A surface made mostly of helices poses an awkward chemical problem. Helical backbone groups are largely hydrogen-bonded to one another, so a binder must work with a mixture of oily and polar side chains, plus whatever backbone the loops expose. Any polar group it strips of water needs a new partner. Here the target is a YlbF family regulator and the binder is a nanobody. All structures and outcomes below are computational predictions, not measurements.

Target sequence: MRQVINESKQLNEHIRASEEYRTYLRTKQALLENEELSRHLQEFRAKNYELQNRQGVNPYDEMIELTREYDELLHNSVVSDFLQAEQQICKLLQRVFDSIAEGLEFDYINE

Starting nanobody: QVQLQESGGGLVQAGGSLKLSCTASGLLLFIKLMGWFRQIARKKREFVASINLKSGTINYLDSVKGRFIISRDDAKNTLYLQMNSLKPEDTAVYYCAAALNIYGPLSPNWYDYWGQGTQVTVSS

Predicted complex (target, then binder):
């Protein structure tokens, strides 16, 4: 048990040193230094989360309107760089978990 | 690795129906969205339908609303697109896609995994 935990801590160190994580931190810092962009992106995320978690079917018109409302924000270079960096760190983590689970004889994990 | 494989495409006369399938394999724990996109040669991929895997929230492109039905079978890790009342303008390569986030279900840029596509051809 202790050896596995120590190796997992080393993996965490490697993830933190990765280009994906360092880019995420750099783009996040650039975004946070612009208080208006940060506030605007937070507003978008809250509205987007609410629409994505609504019960029922087909909030398409509301998603179109949200996209139009925030189009300029989402194409701002500082915001776009951050969101793409966040996407890339998520992909790295998915690959890490794929590697951890490879070859283990368990039932599939459902969400 | 997450892999997506489409099937069910083909040639059909206008007014006909097809059912597309997309089987997902690999560790799916972090997949938040799945959807269908379509592409006419050399044009941008067009959103068709999406489903949020946690909430069940569904989006449809307006031009397919009422004709296409997205559904899923979690036991088989399979996403479906039932396409009814097909029109020649529905002719395209249809792609299954999956996303690790929920930022923009309508934009192909936010989808992280893609299948190879299946051709749907609707003759007049």
């Amino acid at each position: 048990m202790r050896q596995v935990i120590n190796e997992s801590k080393q993996l965490n160190e490697h993830i933190r040193a990765s280009e994906e994580y360092r880019t995420y931190l750099r783009t996040k810092q650039a975004l946070l230094e612009n208080e208006e962009l940060s506030r605007h992106l937070q507003e978008f995320r809250a509205k987007n989360y609410e629409l994505q978690n609504r019960q029922g079917v087909n909030p398409y018109d509301e998603m179109i309107e949200l996209t139009r409302e925030y189009d300029e924000l989402l194409h701002n270079s500082v915001v776009s760089d951050f969101l793409q960096a966040e996407q890339q760190i998520c992909k790295l983590l998915q690959r890490v978990f794929d590697s951890i689970a490879e070859g283990l004889e368990f039932d599939y994990i459902n969400e | 690795q997450v892999q997506l494989q489409e099937s069910g495409g083909g040639l059909v006369q206008a007014g006909g129906s097809l059912k597309l399938s997309c089987t997902a394999s690999g560790l799916l724990l972090f997949i938040k969205l799945m959807g269908w996109f379509r592409q006419i040669a050399r044009k941008k991929r067009e959103f068709v339908a999406s489903i949020n895997l946690k909430s069940g929230t569904i989006n449809y492109l307006d031009s397919v609303k009422g004709r296409f039905i997205i559904s899923r079978d979690d036991a088989k890790n399979t996403l479906y697109l039932q396409m009814n009342s097909l029109k020649p303008e529905d002719t395209a390569v249809y792609y299954c896609a999956a996303a690790l986030n929920i930022y923009g279900p309508l934009s192909p840029n936010w989808y992280d995994y893609w299948g190879q596509g299946t051709q749907v051809t609707v003759s007049s």

Residues are numbered sequentially along each chain, not by an antibody scheme. Every edit is to the nanobody, whose binding loops are CDR1, CDR2 and CDR3. Each variant is made from, and compared with, the working design, meaning the best so far.

## Variant 1: I58N and W110S

With I58N in CDR2 and W110S in CDR3, the variant ranks lower than the start. Neither design can be placed reliably on the target, so contacts cannot explain the difference. Both edits trade hydrophobic bulk for a smaller polar group, which may leave less surface to bury.

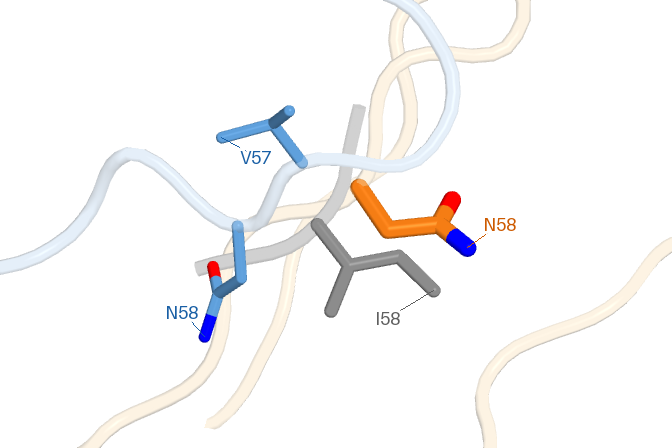
I58N is shown with target V57 and N58, with the old side chain gray, the new one orange and target residues blue. Each close-up shows one of several predicted models, with close polar atoms joined by dashes; a bond that most other predictions lack is treated as absent in the text.

## Variant 2: L29R and I31H

The CDR1 pair L29R and I31H also ranks lower. Oily side chains again give way to polar or charged ones, but the binding geometry remains uncertain and neither edit can be singled out. The start remains the working design.

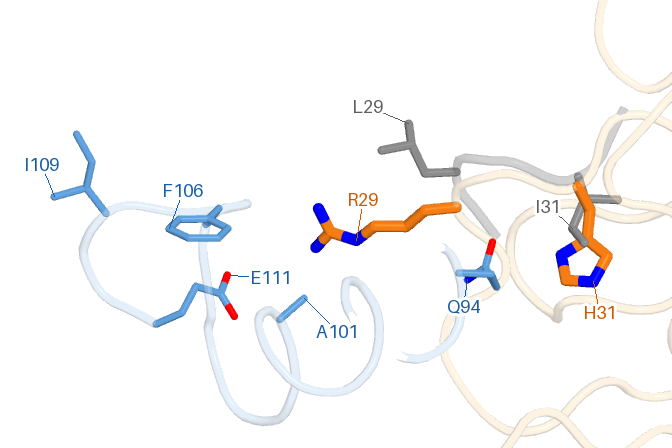
L29R and I31H are shown with target Q94, A101, F106, I109 and E111.

## Variant 3: N52V and G104I

Combining N52V in CDR2 with G104I in CDR3 gives a variant that ranks far higher, and both edits carry forward. The nanobody now has a well-defined predicted position. Its I104 rests against target F44, T67 and L74, a largely nonpolar patch to which glycine could offer no side chain. Its V52 only grazes target Q52. Covering that patch is an attractive explanation, although this pair alone cannot apportion the credit.

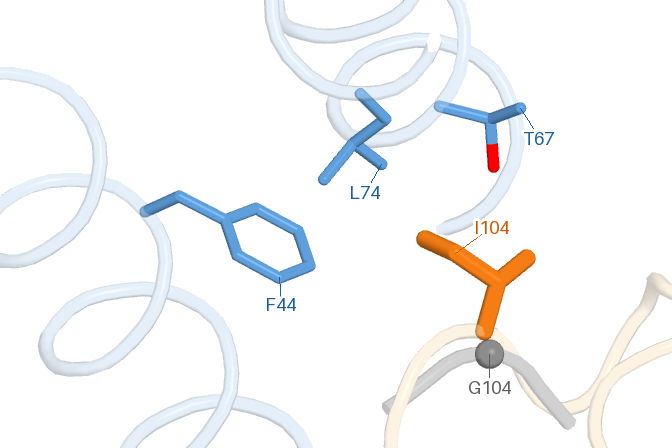
G104I is shown with target F44, T67 and L74.

## Variant 4: I58T

On its own, I58T ranks lower and is dropped. Binder I58 makes backbone-to-backbone hydrogen bonds with G56 and N58 in a target loop, while leaning on target V57. Threonine preserves the bonds but loses the packing, suggesting that isoleucine's larger hydrocarbon surface matters. Farther away, binder D112 loses its packing against target K91, and binder Q1 gains a backbone hydrogen bond to target D98.

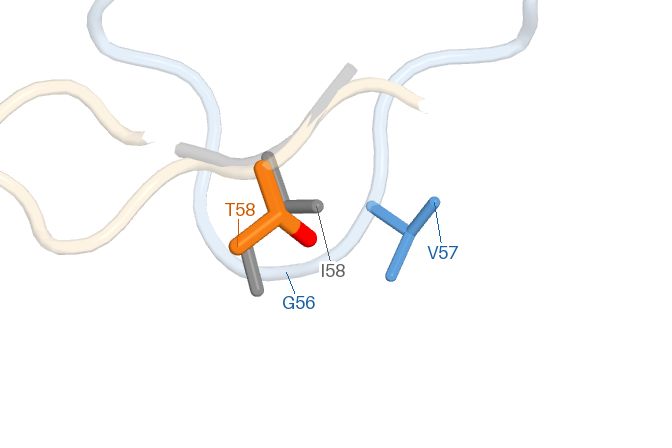
I58T is shown with target G56 and V57.

## Variant 5: F30N

The CDR1 edit F30N ranks higher and joins the working design. Phenylalanine lies against target F97, whereas asparagine hydrogen-bonds to target Q94. Binder D112 also gains a backbone hydrogen bond to target K91. An amide can both donate and accept hydrogen bonds, making it a natural partner for glutamine, and these polar gains appear to outweigh the lost aromatic contact.

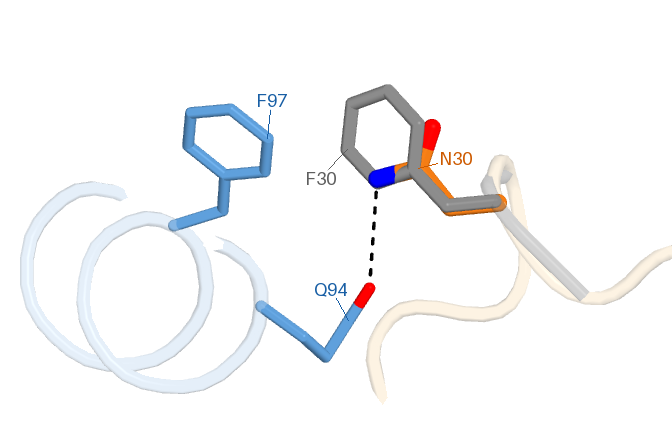
F30N is shown with target Q94 and F97.

## Variant 6: I102G and Y103I

Together, I102G and Y103I in CDR3 rank far lower, so neither is kept. Binder I102 and Y103 both hydrogen-bond through their backbones to target N48. I102 also presses on target Q52, while Y103 meets target L83 and hydrogen-bonds to target E86.

After editing, G102 offers only a backbone bond to target Q52. Binder I103 retains the N48 bond and touches target F44, but loses tyrosine's other partners. Binder I104 comes off F44, and binder W110 and D112 lose contacts too. A new bond from binder N101 to target E86 apparently cannot offset this rearrangement.

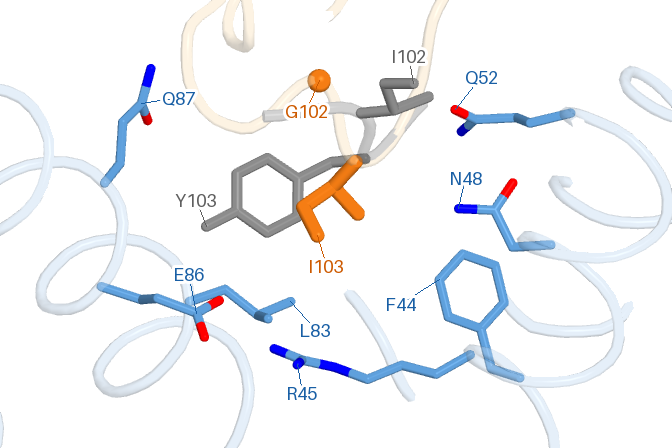
Y103I and I102G are shown with target F44, R45, N48, Q52, L83, E86 and Q87.

## Variant 7: P105R and Y111V

The variant carrying P105R and Y111V ranks far lower and is discarded. In the working design, P105 sits against target Q52 and Y111 brushes target Q87; after these CDR3 edits, no reliable placement remains. Proline restricts backbone motion, so a long, flexible arginine might unsettle the loop, though losing the tyrosine could also contribute.

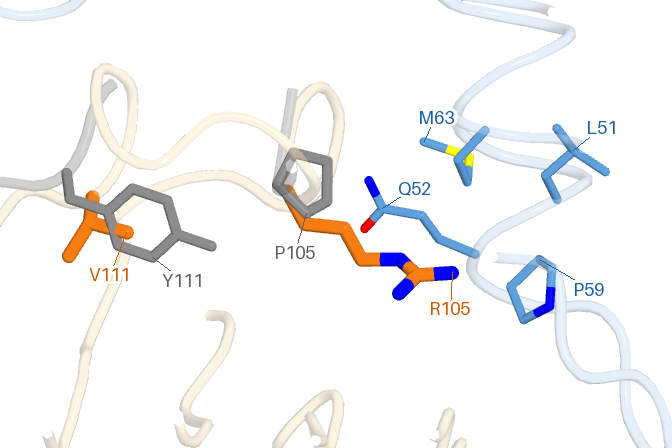
P105R and Y111V are shown with target L51, Q52, P59 and M63.

## Variant 8: L100P and Y103F

Pairing L100P with Y103F ranks far lower, leaving the working design unchanged. Binder L100 normally lies along target K91 and Q94, whose polar tips sit on hydrocarbon stems. Proline could distort CDR3 there, while phenylalanine lacks the hydroxyl that tyrosine can offer target E86. The new complex is too uncertain to distinguish these explanations.

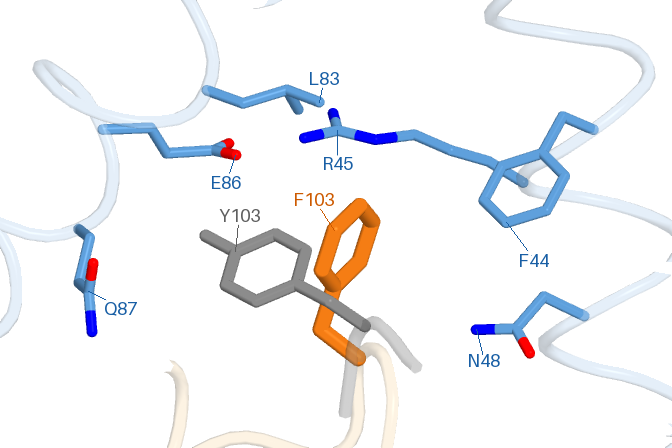
Y103F is shown with target F44, R45, N48, L83, E86 and Q87.

## Variant 9: I58T and Y103I

When I58T accompanies Y103I, the variant ranks far lower and is set aside. Binder T58 now only skims the target loop, without the backbone pairing, and binder N59 loses hydrogen bonds to target Q52 and N58. Binder I103 keeps its backbone bond to target N48 but gives up L83 and E86, and binder I104 again leaves target F44. New packing on target Y60 and I64 seems poor compensation for disturbing both CDR2 and CDR3.

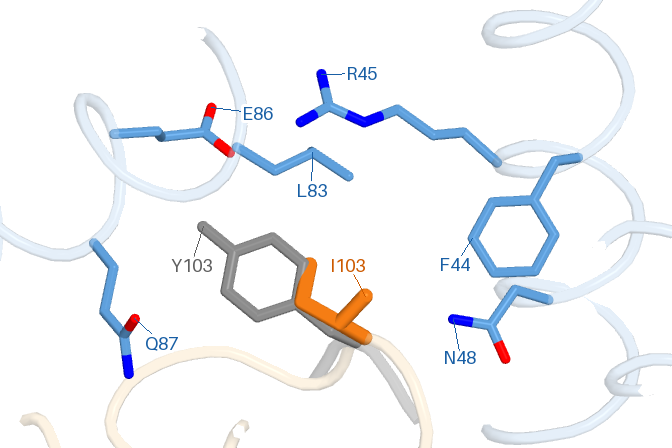
Y103I is shown with target F44, R45, N48, L83, E86 and Q87.

## Variant 10: V52E and I58V

The CDR2 edits V52E and I58V rank far lower and are not retained. Glutamate makes only glancing contact with target Q52 and N53, with no evident partner for its charge. Binder V58 loses the backbone pairing and close packing with the target loop. CDR3 contacts with target N48 and F44 are also disrupted, and binder D62 approaches the similarly negative target D61. The penalty may therefore reflect a shift of the whole interface.

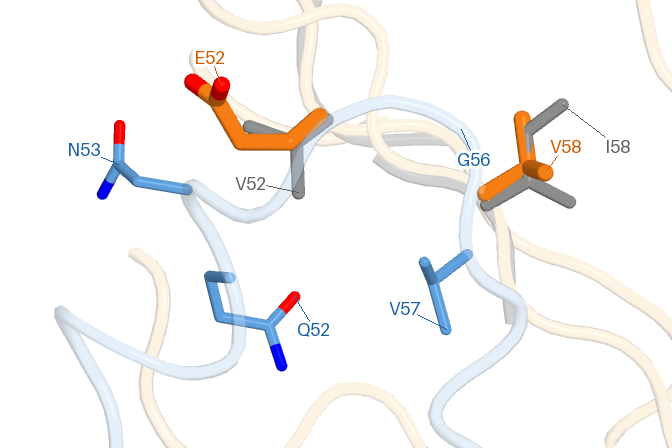
I58V and V52E are shown with target Q52, N53, G56 and V57.

## Variant 11: V52N

Restoring the original residue with V52N ranks lower, so valine stays. Asparagine turns a faint contact into a hydrogen bond with the backbone of target Q52. However, binder I58 loses its hold on target G56, V57 and N58, and new packing appears at target P59 and Y60. The added bond seems to cost a better loop arrangement. This reversal shows that valine makes its own contribution to the working design.

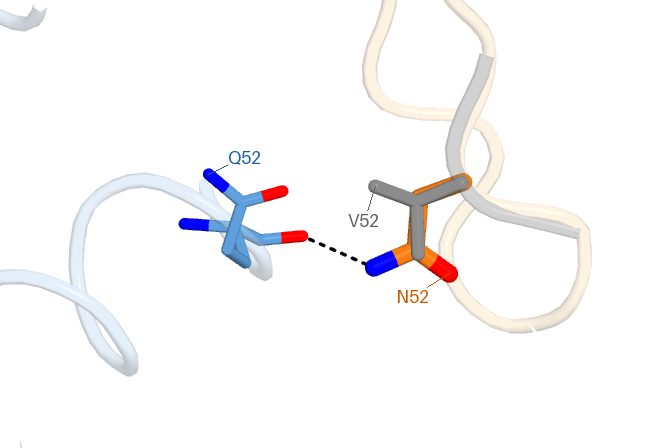
V52N is shown with target Q52.

## Variant 12: L106R

With L106R in CDR3, the design ranks lower, and leucine remains. Arginine maintains leucine's contact with target M63 and reaches target I64, while binder F47 also meets M63. Yet binder I104 loses target F44. That loss, or the cost of placing a charge against oily side chains, may outweigh the extra packing.

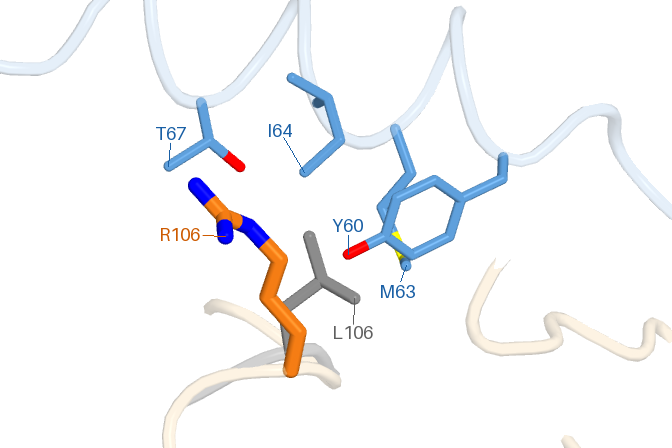
L106R is shown with target Y60, M63, I64 and T67.

## Variant 13: L29S and T57N

Introducing L29S in CDR1 and T57N in CDR2 ranks higher, and both enter the working design. Binder position 29 has no persistent target contact before or after. Binder T57 hydrogen-bonds to the backbone of target Q52 and R54; N57 bonds to the backbone of target L51 and R54, adds a bond to target N58 and still rests on Q52. This richer network plausibly explains the gain, but the serine's effect is not tested separately.

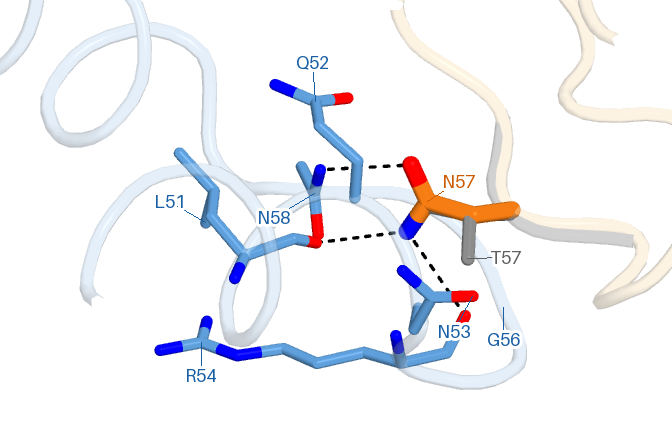
T57N is shown with target L51, Q52, N53, R54, G56 and N58.

## Variant 14: L27R and W110Q

The combination of L27R in CDR1 and W110Q in CDR3 ranks far lower and is dropped. Arginine preserves leucine's backbone bond to target Q94 and its packing on F97, and also reaches target D98. Tryptophan covers target L83 and Q87, whereas glutamine scarcely reaches Q87. Losing the broad aromatic ring is the likelier cause, though neither edit is isolated.

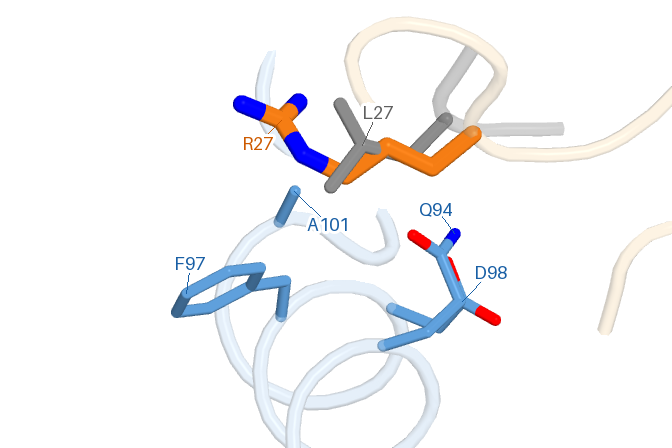
L27R is shown with target Q94, F97, D98 and A101.

## Variant 15: V52H and S55W

Made together in CDR2, V52H and S55W rank far lower, and the working design stands. In that design, V52 now nestles against target Q52, while S55 hydrogen-bonds to the Q52 backbone and touches target N53. The variant has no dependable binding geometry. Bulky rings may crowd a space that suits small side chains.

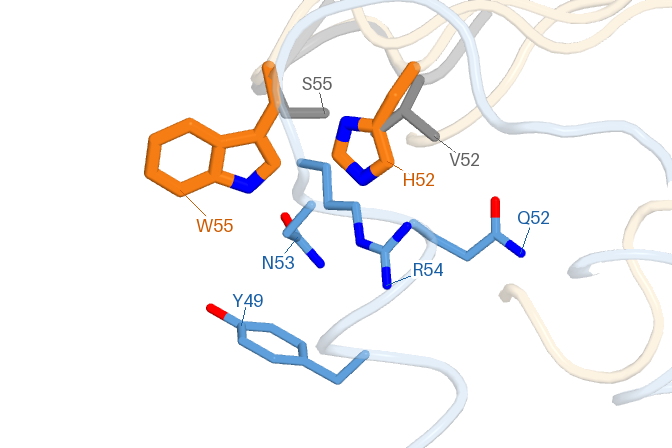
S55W and V52H are laid onto the earlier design's pose, with target Y49, Q52, N53 and R54.

## Variant 16: N57V and I104L

A variant with N57V and I104L ranks lower and is not adopted. Binder V57 touches target Q52 and R54, but its hydrocarbon side chain cannot reproduce asparagine's hydrogen bonds. Binder L104 meets target F44 and L74 just as isoleucine does. The lost polar network is the more apparent cause, although a subtler change in leucine's fit cannot be excluded.

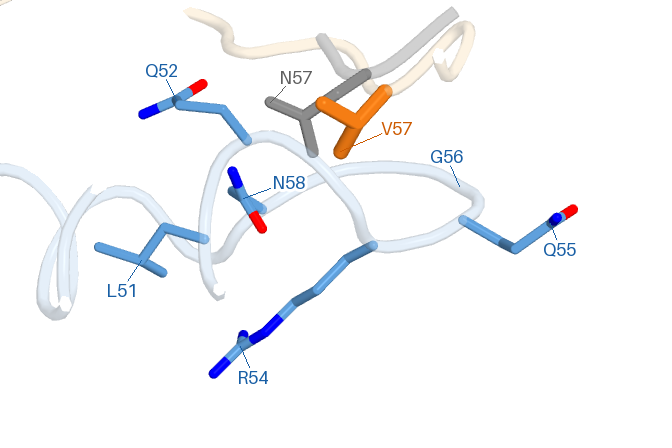
N57V is shown with target L51, Q52, R54, Q55, G56 and N58.

## What this target wants from a binder

The best design overall is variant 13, which carries L29S, F30N, N52V, T57N and G104I. It ranks far higher than the start, and its interface is predicted with confidence.

Final nanobody: QVQLQESGGGLVQAGGSLKLSCTASGLLSNIKLMGWFRQIARKKREFVASIVLKSGNINYLDSVKGRFIISRDDAKNTLYLQMNSLKPEDTAVYYCAAALNIYIPLSPNWYDYWGQGTQVTVSS

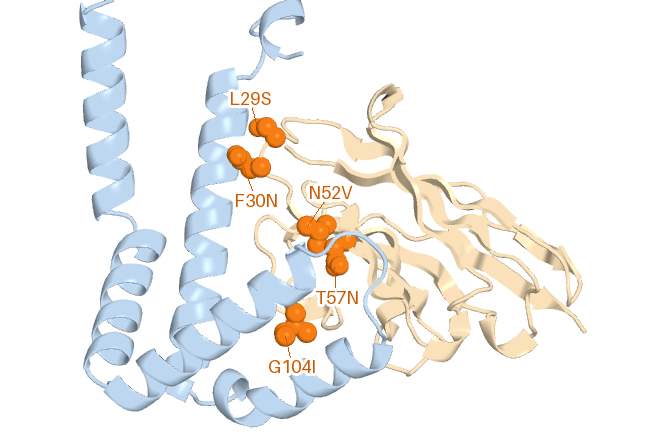
The final complex shows the target in pale blue, the binder in pale orange and side chains that differ from the start as orange spheres.

Against the helices, the predictions favor a largely hydrophobic CDR3: I104 on target F44 and L74, L106 on target M63, L100 along target C90, K91 and Q94, and W110 over target L83 and Q87. Binder Y103 supplies both a ring for target L83 and a hydrogen bond to target E86, while I102 and P105 flank target Q52.

Around the target loop, they favor compact binder residues at 52 and 55, a hydrogen-bonding amide at 57 and 59, and isoleucine at 58, which combines backbone pairing with packing on target V57. In CDR1, an amide at 30 facing target Q94 is preferred to phenylalanine.

They disfavor shrinking the CDR3 aromatics, moving prolines into or out of that loop, and adding bulk at binder 52 and 55 or charge at 52, although that evidence comes from paired edits. Single edits argue against asparagine at 52, threonine at 58 and arginine at 106. New contacts are favored when they leave the pairing with the target loop and the binder's I104 contact with target F44 intact.